# Reading a nanobody's grip on a thioredoxin active site

## The active-site tryptophan

The most distinctive feature of this site is a tryptophan. It opens the Trp-Cys-Gly-Pro-Cys motif of thioredoxin, here from Kurthia, whose two cysteines carry out the protein's redox chemistry. The binder is a nanobody that covers this tryptophan and the loops around it.

Target, thioredoxin: MSILHITNPQQINEQVATNKMVVLNFWATWCGPCRMFAEVLEQLDDNNDDIQVLKVNVDEHPEISEKFDVMGIPHTRVILNNSMYEPLVGHIPLEQLEPMLRSEIDGQ

Starting nanobody, the first baseline: QVQLVESGGGVVQPGRSLRLSCAASGSTSNIQVMGWYRQAPGKQRELVASIIVGSGSTNYADSVKGRFTISRDNSKNTMYLQMNSLKPEDTAVYYCYAAVADSSSRYGGSIIYYWGQGTQVTVSS

Modelled complex:
């Protein structure tokens, strides 16, 4: 499964409807912490077939960022079974992020 | 915390110029990017122009390229948007923003956005 770059909100709805967990990440090219977090997201996607990572460039799509009340980046929303979790803001190491997400998926 | 105050909006005829200002105060040493968004009635918010504080690199929306110039006064923590050859399509509320590195993060950090309250620009005959 590969990371998808979102250009409109309908793409988000489609992915939420077809995947158990969606990880929606807001980023910008000039954002140092976002570049570091991109490596974490690549590994998360590589390691987990039941997690679809979506990325939104906030400079290209400020209208999407506004809808999700993005106040800082990297900004991450986790959606599991159509339920959206509170935002995670900032770089989070894989060693923290992945077990957190696995716990939510497997705790069903 | 960063506070942003816009000024310079107004009503002008097509073809005329305006200069918007955005003064930053507070904890300004970690500002990474400053810029302008605009939102016209019935339209979605769009990025107009931005400047990377360290390098001075600028970015512009295609619709304003060649007409608008973003700049920053190093001594005053003030950003400007020079808007030349204004068109009715430029009518919008213009919002200044600053993207600030959050030095309190332990994991590589984050960038936090601060916004002004907006200034109206109206271009009409």
């Amino acid at each position: 499964m590969s990371i998808l770059h979102i250009t409109n909100p309908q793409q988000i709805n489609e992915q939420v409807a077809t995947n158990k967990m969606v990880v929606l990440n807001f980023w910008a090219t000039w954002c140092g912490p976002c570049r570091m977090f991109a490596e974490v997201l690549e590994q998360l996607d590589d390691n987990n077939d039941d997690i679809q990572v979506l990325k939104v460039n906030v400079d290209e799509h400020p209208e999407i960022s506004e809808k999700f009340d993005v106040m800082g980046i990297p900004h991450t929303r986790v959606i599991l079974n159509n339920s959206m979790y509170e935002p995670l803001v900032g770089h989070i190491p894989l060693e923290q992020l992945e077990p957190m997400l696995r716990s939510e998926i497997d705790g069903q | 915390q960063v506070q942003l105050v816009e000024s310079g909006g107004g009503v002008v005829q097509p073809g005329r110029s305006l200069r918007l200002s955005c003064a930053a105060s507070g904890s300004t040493s970690n500002i990474q990017v400053m810029g302008w968004y605009r939102q016209a009635p019935g339209k979605q918010r769009e990025l107009v122009a931005s400047i990377i504080v360290g390098s001075g690199s600028t970015n512009y929306a295609d619709s304003v390229k060649g007409r608008f110039t973003i700049s920053r006064d190093n001594s005053k923590n003030t950003m400007y948007l020079q808007m030349n050859s204004l068109k009715p399509e430029d009518t919008a509320v213009y919002y200044c923003y600053a993207a600030v590195a959050d030095s309190s993060s332990r994991y590589g950090g984050s960038i936090i956005y601060y916004w002004g309250q907006g200034t109206q620009v109206t271009v009409s005959s």

Residues are numbered sequentially along each chain, so the nanobody numbers follow no antibody scheme. The tryptophan is target Trp30. In the starting model, binder Val33 in CDR1 and Ala99, Ile111 and Tyr113 in CDR3 all pack on it. CDR3 also runs along target Met71 to Ile73 and reaches His91, while framework residues Tyr37, Gln44, Arg45 and Leu47 meet target Pro62, Glu63, Glu66 and Asp59.

Everything here is computed: a structure prediction model supplies both the poses and the score behind each verdict, and no assay has been run. Each variant is compared with the current baseline and replaces it only if it is predicted to be better.

## CDR3 between Trp30 and the Val89–His91 loop

The first variant carries A99G, I111V and I112Y, all in CDR3. It is a poorer predicted binder than the baseline. Ala99 packs on target Trp30, and Gly99 makes no steady contact. Ile111 touches Trp30, Cys31, Pro33 and Ile73; Val111 packs only on Trp30, though its backbone hydrogen bond with Ile73 survives. In the other direction, Ile112 only grazes Met71 and Gly72, whereas Tyr112 packs on both and on Val89. Glycine's missing side chain may contribute to the loss, but contacts change both ways and do not settle the matter.

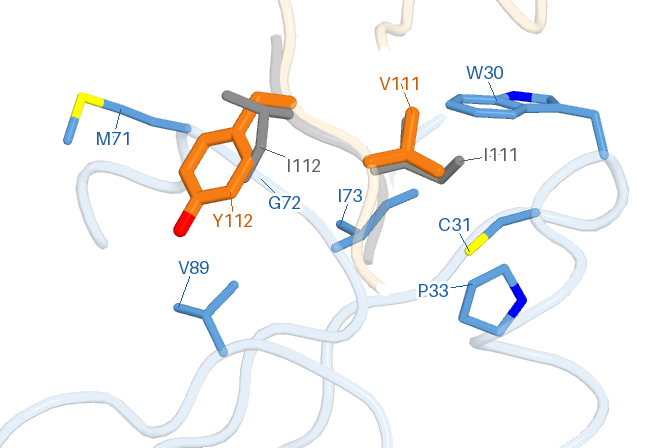
Close-up of I111V and I112Y near target Trp30, Cys31, Pro33, Met71, Gly72, Ile73 and Val89, with old side chains gray, new ones orange and target residues blue. These views use one predicted model apiece and draw its polar contacts as dashes; the text follows the consensus of the predictions, so the two can differ.

The next variant combines I52L in CDR2 with G109A and S110D in CDR3. Predicted affinity decreases sharply. Leu52 now packs on target Trp30, which Ile52 only brushes, and the Asp110 side chain gains a hydrogen bond to the backbone of Gly90 as well as packing on Val89. Against that, Ala109 loses the backbone hydrogen bond that Gly109 shares with His91. One inference is that the new contacts do not repay this loss along with the cost of placing a charged aspartate against the target.

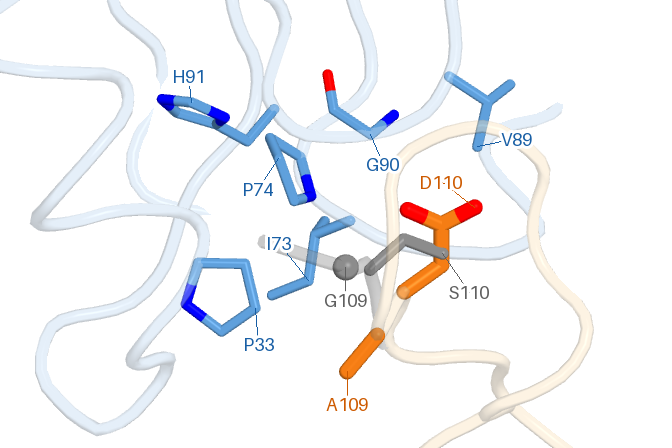
Close-up of G109A and S110D, with target Pro33, Ile73, Pro74, Val89, Gly90 and His91 drawn.

G108K, S110L and I111V come together in another CDR3 variant, which is much less likely to bind, by the model. Gly108 and Ser110 are small residues lying close to the target, Gly108 near Pro33 and His91, Ser110 near Ile73 and the Val89–Gly90 turn. With lysine and leucine there, the model cannot settle on a reliable complex, so no new contacts can be read. The added bulk at two close-fitting positions is a plausible cause.

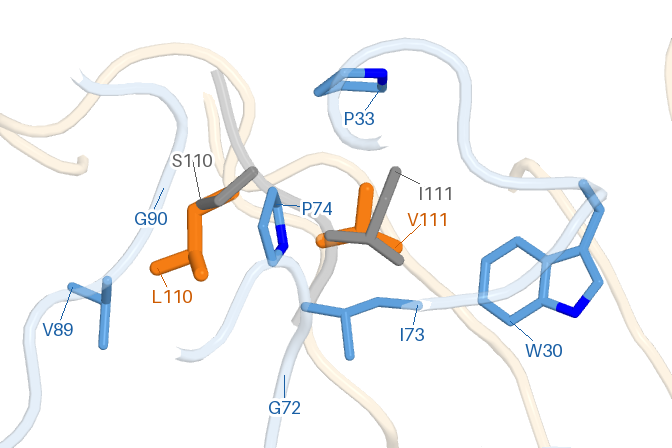
Close-up of S110L and I111V, with target Trp30, Pro33, Gly72, Ile73, Pro74, Val89 and Gly90 drawn.

## Charge and shape around Trp30 and Pro33

V33D in CDR1 joins Y107R and S110R in CDR3. The variant is computed to be strongly unfavorable, and its pose cannot be trusted. In the baseline, Val33 packs on target Trp30, while Tyr107 packs on Pro93 and Gln96 and hydrogen-bonds to Gln96. The mutations put charge at all three positions, probably a poor exchange for the nonpolar contact at Trp30 in particular. Which of them does the most harm is unknown.

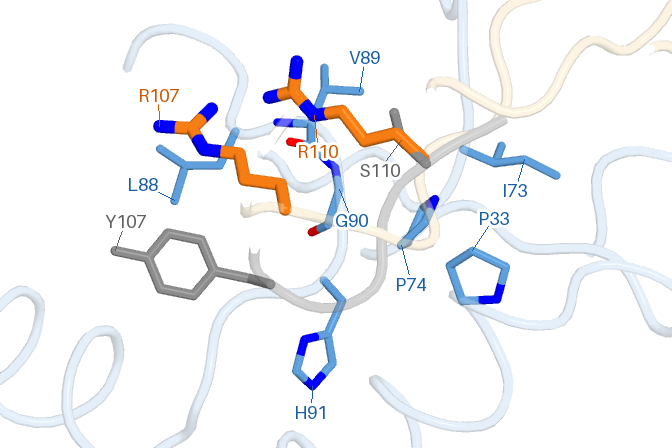
Close-up of Y107R and S110R laid onto the earlier design's pose, with target Pro33, Ile73, Pro74, Leu88, Val89, Gly90 and His91 drawn.

A variant with G109P, I111V and I112Y returns to the middle of CDR3. It is a better predicted binder, and all three mutations enter the baseline. Pro109 packs on target Pro33, which Gly109 does not, and keeps the backbone hydrogen bond with His91. Val111 gives up Cys31 and Ile73 as packing partners but holds Trp30, Pro33 and the backbone bond with Ile73. Tyr112 packs on Met71, Gly72 and Val89. Tyr107 trades Pro93 and its hydrogen bond to Gln96 for packing on Leu88 and Ile92. The extra nonpolar surface at 109 and 112 is a reasonable explanation. I111V and I112Y also appeared in the first variant, without G109P but with A99G, so the proline's own share remains unproven.

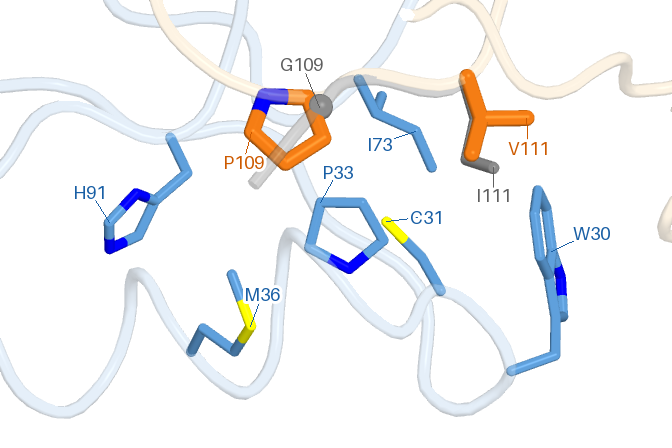
Close-up of G109P and I111V, with target Trp30, Cys31, Pro33, Met36, Ile73 and His91 drawn.

On this new baseline, one variant makes G108I, S110G and Y113Q. Binding is predicted to diminish greatly, with no dependable placement of the nanobody. Gly108 had been sharing a backbone hydrogen bond with target His91. Tyr113 had been packing on Trp30 and Ile73, with a backbone bond to Met71. Glutamine has no aromatic ring to lay against Trp30 and Ile73, which may be part of the problem, though G108I could matter as much.

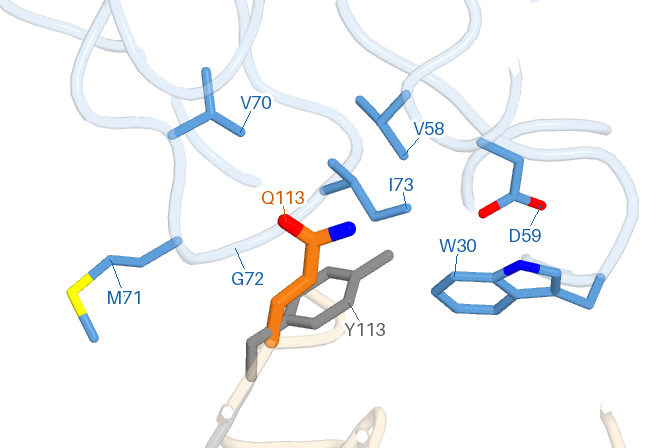
Close-up of Y113Q, with target Trp30, Val58, Asp59, Val70, Met71, Gly72 and Ile73 drawn.

## Side-chain size beside Trp30

Q32N in CDR1, G54A in CDR2 and V111A in CDR3 make up the next variant. The model rates it a far poorer binder. Positions 32 and 54 have no steady target contact before or after. Ala111 still packs on target Trp30 and keeps the backbone bond with Ile73, but it no longer reaches Pro33, as expected of a smaller side chain. Tyr107 also loses Gln96, while Arg45 forms a salt bridge with Glu66. These modest changes do not really account for so large a drop.

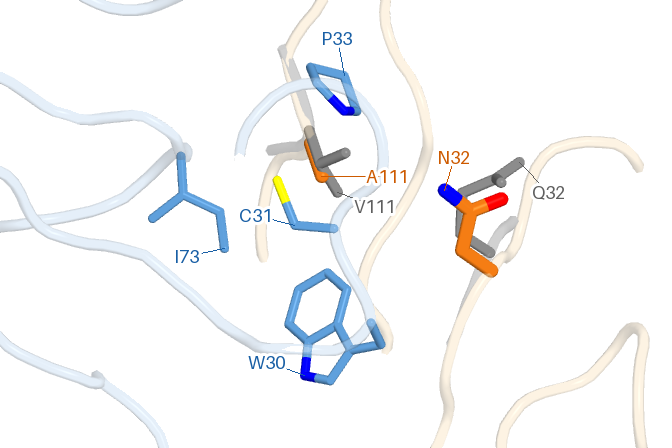
Close-up of Q32N and V111A, with target Trp30, Cys31, Pro33 and Ile73 drawn.

Another variant carries P109G, Y112I and Y113M. Predicted affinity falls steeply, and the model gives no firm pose. Gly109 and Ile112 are the residues of the starting nanobody, which was modelled with a clear interface; Met113 is new. That points toward the loss of the aromatic ring at 113, whose tyrosine packs on target Trp30 and Ile73, without isolating it.

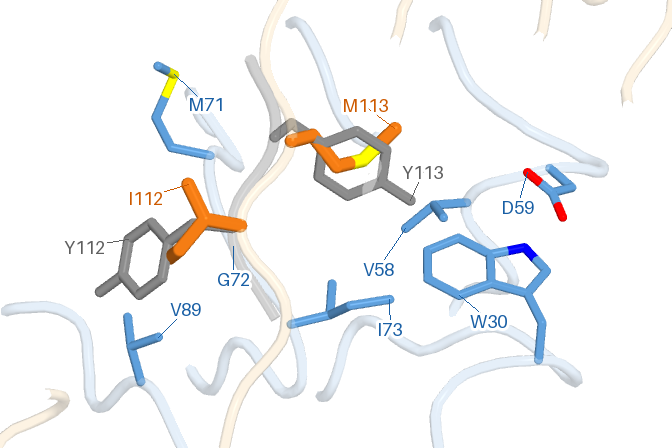
Close-up of Y112I and Y113M, with target Trp30, Val58, Asp59, Met71, Gly72, Ile73 and Val89 drawn.

P109D, V111F and Y113R alter three neighboring contact points. The combination is computed to be highly unfavorable, again without a credible complex. Pro109 packs on target Pro33, Val111 on Trp30 and Pro33, and Tyr113 on Trp30 and Ile73. Charged side chains at 109 and 113 are likely ill suited to these largely nonpolar contacts; the effect of the bulky Phe111 cannot be separated.

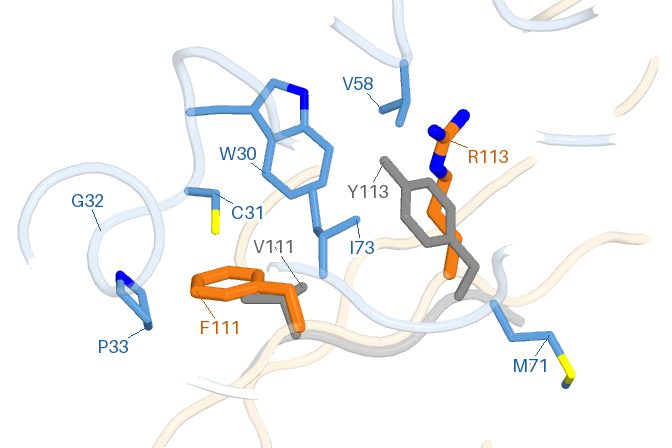
Close-up of V111F and Y113R, with target Trp30, Cys31, Gly32, Pro33, Val58, Met71 and Ile73 drawn.

With A99G, S110A and V111I, the variant is predicted to bind about as well as the baseline, which therefore stays. Gly99 gives up packing on target Trp30, but Ile111 adds Cys31 to the Trp30 and Pro33 contacts of Val111. Ala110 keeps the same light touches as Ser110, from Pro33 to Gly90. Tyr107 loses Gln96 and Tyr112 loses Met71. The larger isoleucine may offset part of what glycine gives away.

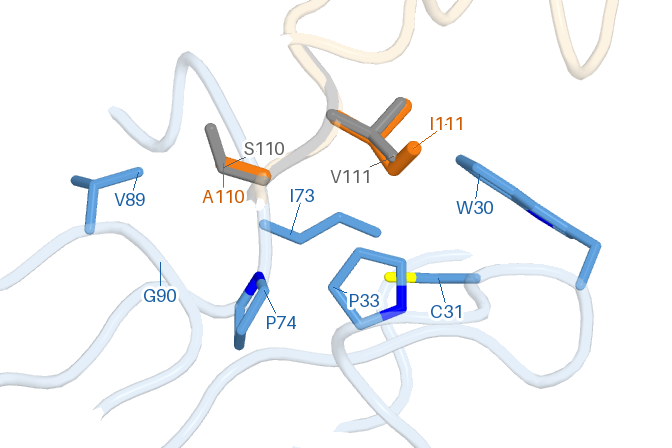
Close-up of S110A and V111I, with target Trp30, Cys31, Pro33, Ile73, Pro74, Val89 and Gly90 drawn.

## The turn at His91 and the aromatic pair

V33M in CDR1 is combined with G108Q and P109N. This variant is far less likely to bind, by the model, which finds no convincing arrangement. It alters the Val33 contact with target Trp30 and the two residues that share backbone hydrogen bonds with His91. Asparagine is also a polar substitute for the proline that packs on Pro33, a possible but unproven reason.

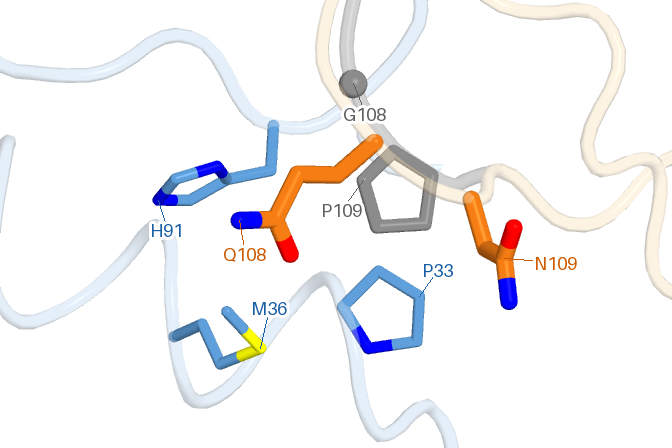
Close-up of G108Q and P109N, with target Pro33, Met36 and His91 drawn.

S110R, Y112N and Y113G form a variant whose predicted binding is severely diminished, even though its pose can be read. Arg110 gains packing on target Val89, and framework Tyr37 gains a hydrogen bond to Asp59. Asn112, however, merely skims Met71 and Gly72 and loses Val89, and Gly113 retains only the backbone bond with Met71, without Tyr113's packing on Trp30 and Ile73. Losing two aromatic side chains at once is the likeliest explanation.

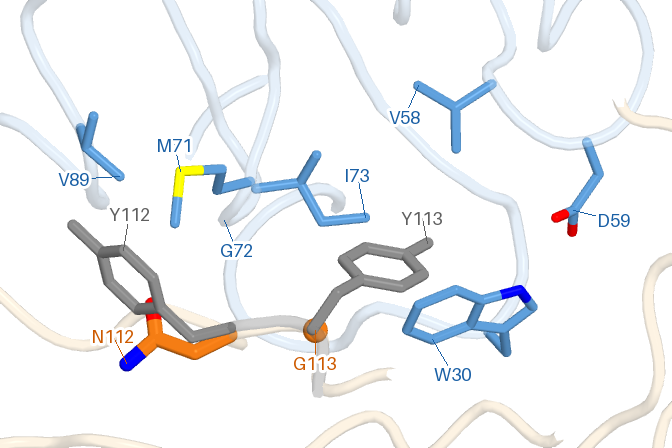
Close-up of Y112N and Y113G, with target Trp30, Val58, Asp59, Met71, Gly72, Ile73 and Val89 drawn.

A99V, G108D and Y112Q produce a variant with a much lower predicted affinity and a different pose. Val99 now packs on target Ala17 instead of Trp30, Gln112 hydrogen-bonds to Asn13 instead of packing on Met71, Gly72 and Val89, and Asp108 has no steady contact. Exchanging an aromatic side chain for a polar one at 112 may weaken the original docking, but the contacts cannot say which mutation shifts it.

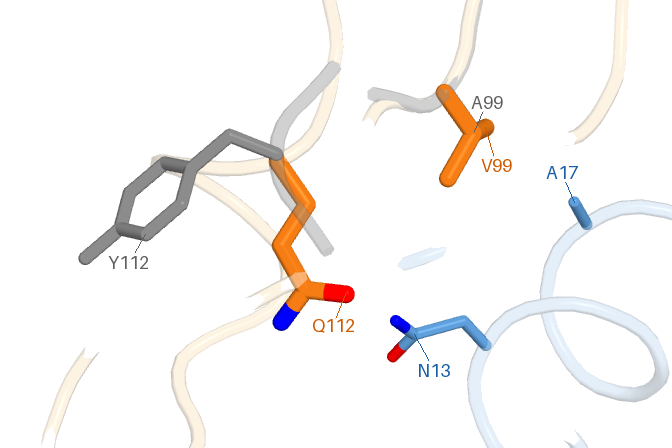
Close-up of A99V and Y112Q, with the old binder laid onto the new pose and target Asn13 and Ala17 drawn.

## CDR1 and the reach to Pro33

V33N, P109G and V111L give a variant that is a poorer predicted binder, though not drastically so. Asn33 still packs on target Trp30, and Gly109 keeps its backbone bond with His91. Leu111 gains Cys31 and holds Trp30. What disappears is packing on Pro33, from both 109 and 111, along with Tyr107's contact with Gln96. The lost nonpolar contact at Pro33 plausibly explains the decline.

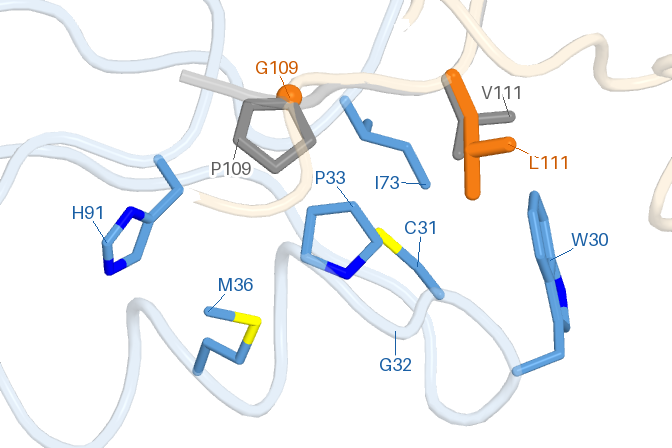
Close-up of P109G and V111L, with target Trp30, Cys31, Gly32, Pro33, Met36, Ile73 and His91 drawn.

V33F, S105V and S110I place larger nonpolar residues in CDR1 and CDR3. The result is computed to be markedly unfavorable, with no pose worth interpreting. Val33 packs on target Trp30, Ser105 sits lightly against Val89, and Ser110 lies close to several residues between Pro33 and Gly90. Isoleucine may be too large for that last spot, but the three effects remain tangled.

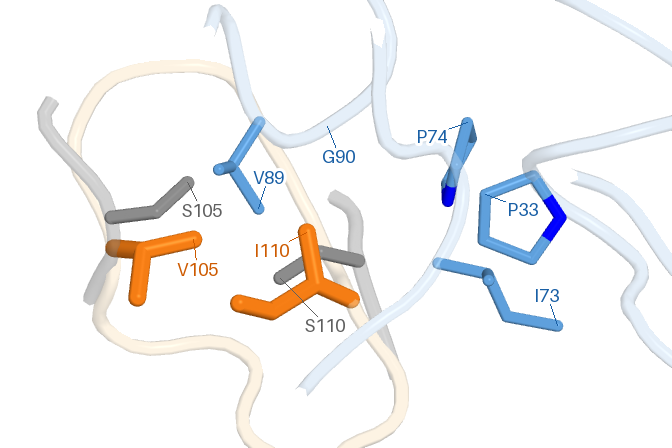
Close-up of S105V and S110I, with target Pro33, Ile73, Pro74, Val89 and Gly90 drawn.

T28V in CDR1 is paired with A101Y and S110A in CDR3. This variant is predicted to boost binding, and its three mutations join the baseline. Tyr101 packs on target Pro33, where Ala101 makes no steady contact. Val28 touches nothing steadily, and Ala110 repeats the light contacts of Ser110. Some contacts vanish: Tyr107 with Gln96, Tyr112 with Met71, and Gly108's backbone bond with His91. The new aromatic contact at Pro33 is the most visible candidate for the gain, but no variant tests it alone.

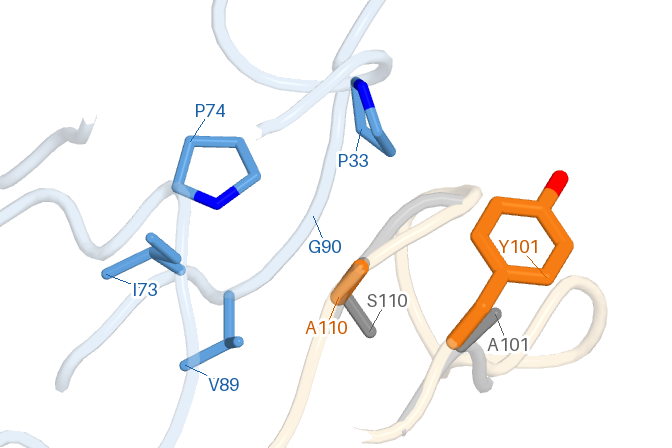
Close-up of A101Y and S110A, with target Pro33, Ile73, Pro74, Val89 and Gly90 drawn.

This last baseline is the overall best. It combines T28V, A101Y, G109P, S110A, I111V and I112Y, and is predicted to bind far better than the starting nanobody.

Final design: QVQLVESGGGVVQPGRSLRLSCAASGSVSNIQVMGWYRQAPGKQRELVASIIVGSGSTNYADSVKGRFTISRDNSKNTMYLQMNSLKPEDTAVYYCYAAVYDSSSRYGPAVYYYWGQGTQVTVSS

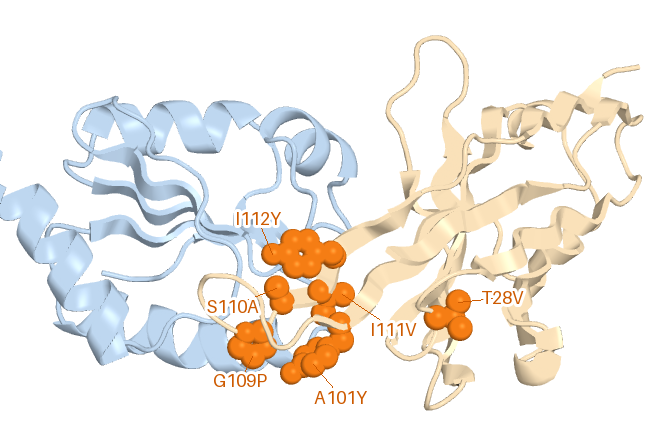
The whole final complex, with the target pale blue, the binder pale orange and the side chains that differ from the start shown as orange spheres.

## What this surface asks of a binder

The predictions favor a mostly nonpolar, partly aromatic CDR3 laid across target Trp30, Pro33 and the Met71–Ile73 stretch. Tyr113 looks like an anchor: glutamine, methionine, arginine and glycine there all appear in variants with large predicted losses. Tyr112 suits Gly72 and Val89, while asparagine and glutamine fare badly in company. At 111, a mid-sized branched side chain, valine or isoleucine, seems to fit Trp30 and Pro33; alanine, leucine and phenylalanine occur only in poorer variants.

Proline at 109 and tyrosine at 101 both add contact with Pro33 in the best design. Glycine at 108 is best left alone, since lysine, isoleucine, glutamine and aspartate all accompany large losses. Position 110 favors something small, such as serine or alanine, although glycine also appears in a losing combination. In CDR1, Val33 on Trp30 outlasts aspartate, asparagine, methionine and phenylalanine.

What to avoid, then, is charge or bulk where CDR3 fits closely, and the loss of aromatic rings at 112 and 113. A single new hydrogen bond is no guarantee of a better prediction. Because mutations always came in threes, these are preferences for positions in context, not measured contributions. The framework contacts of Tyr37, Gln44 and Leu47 with Pro62, Glu63 and Asp59 persist in the final model but were never varied, so their importance remains open.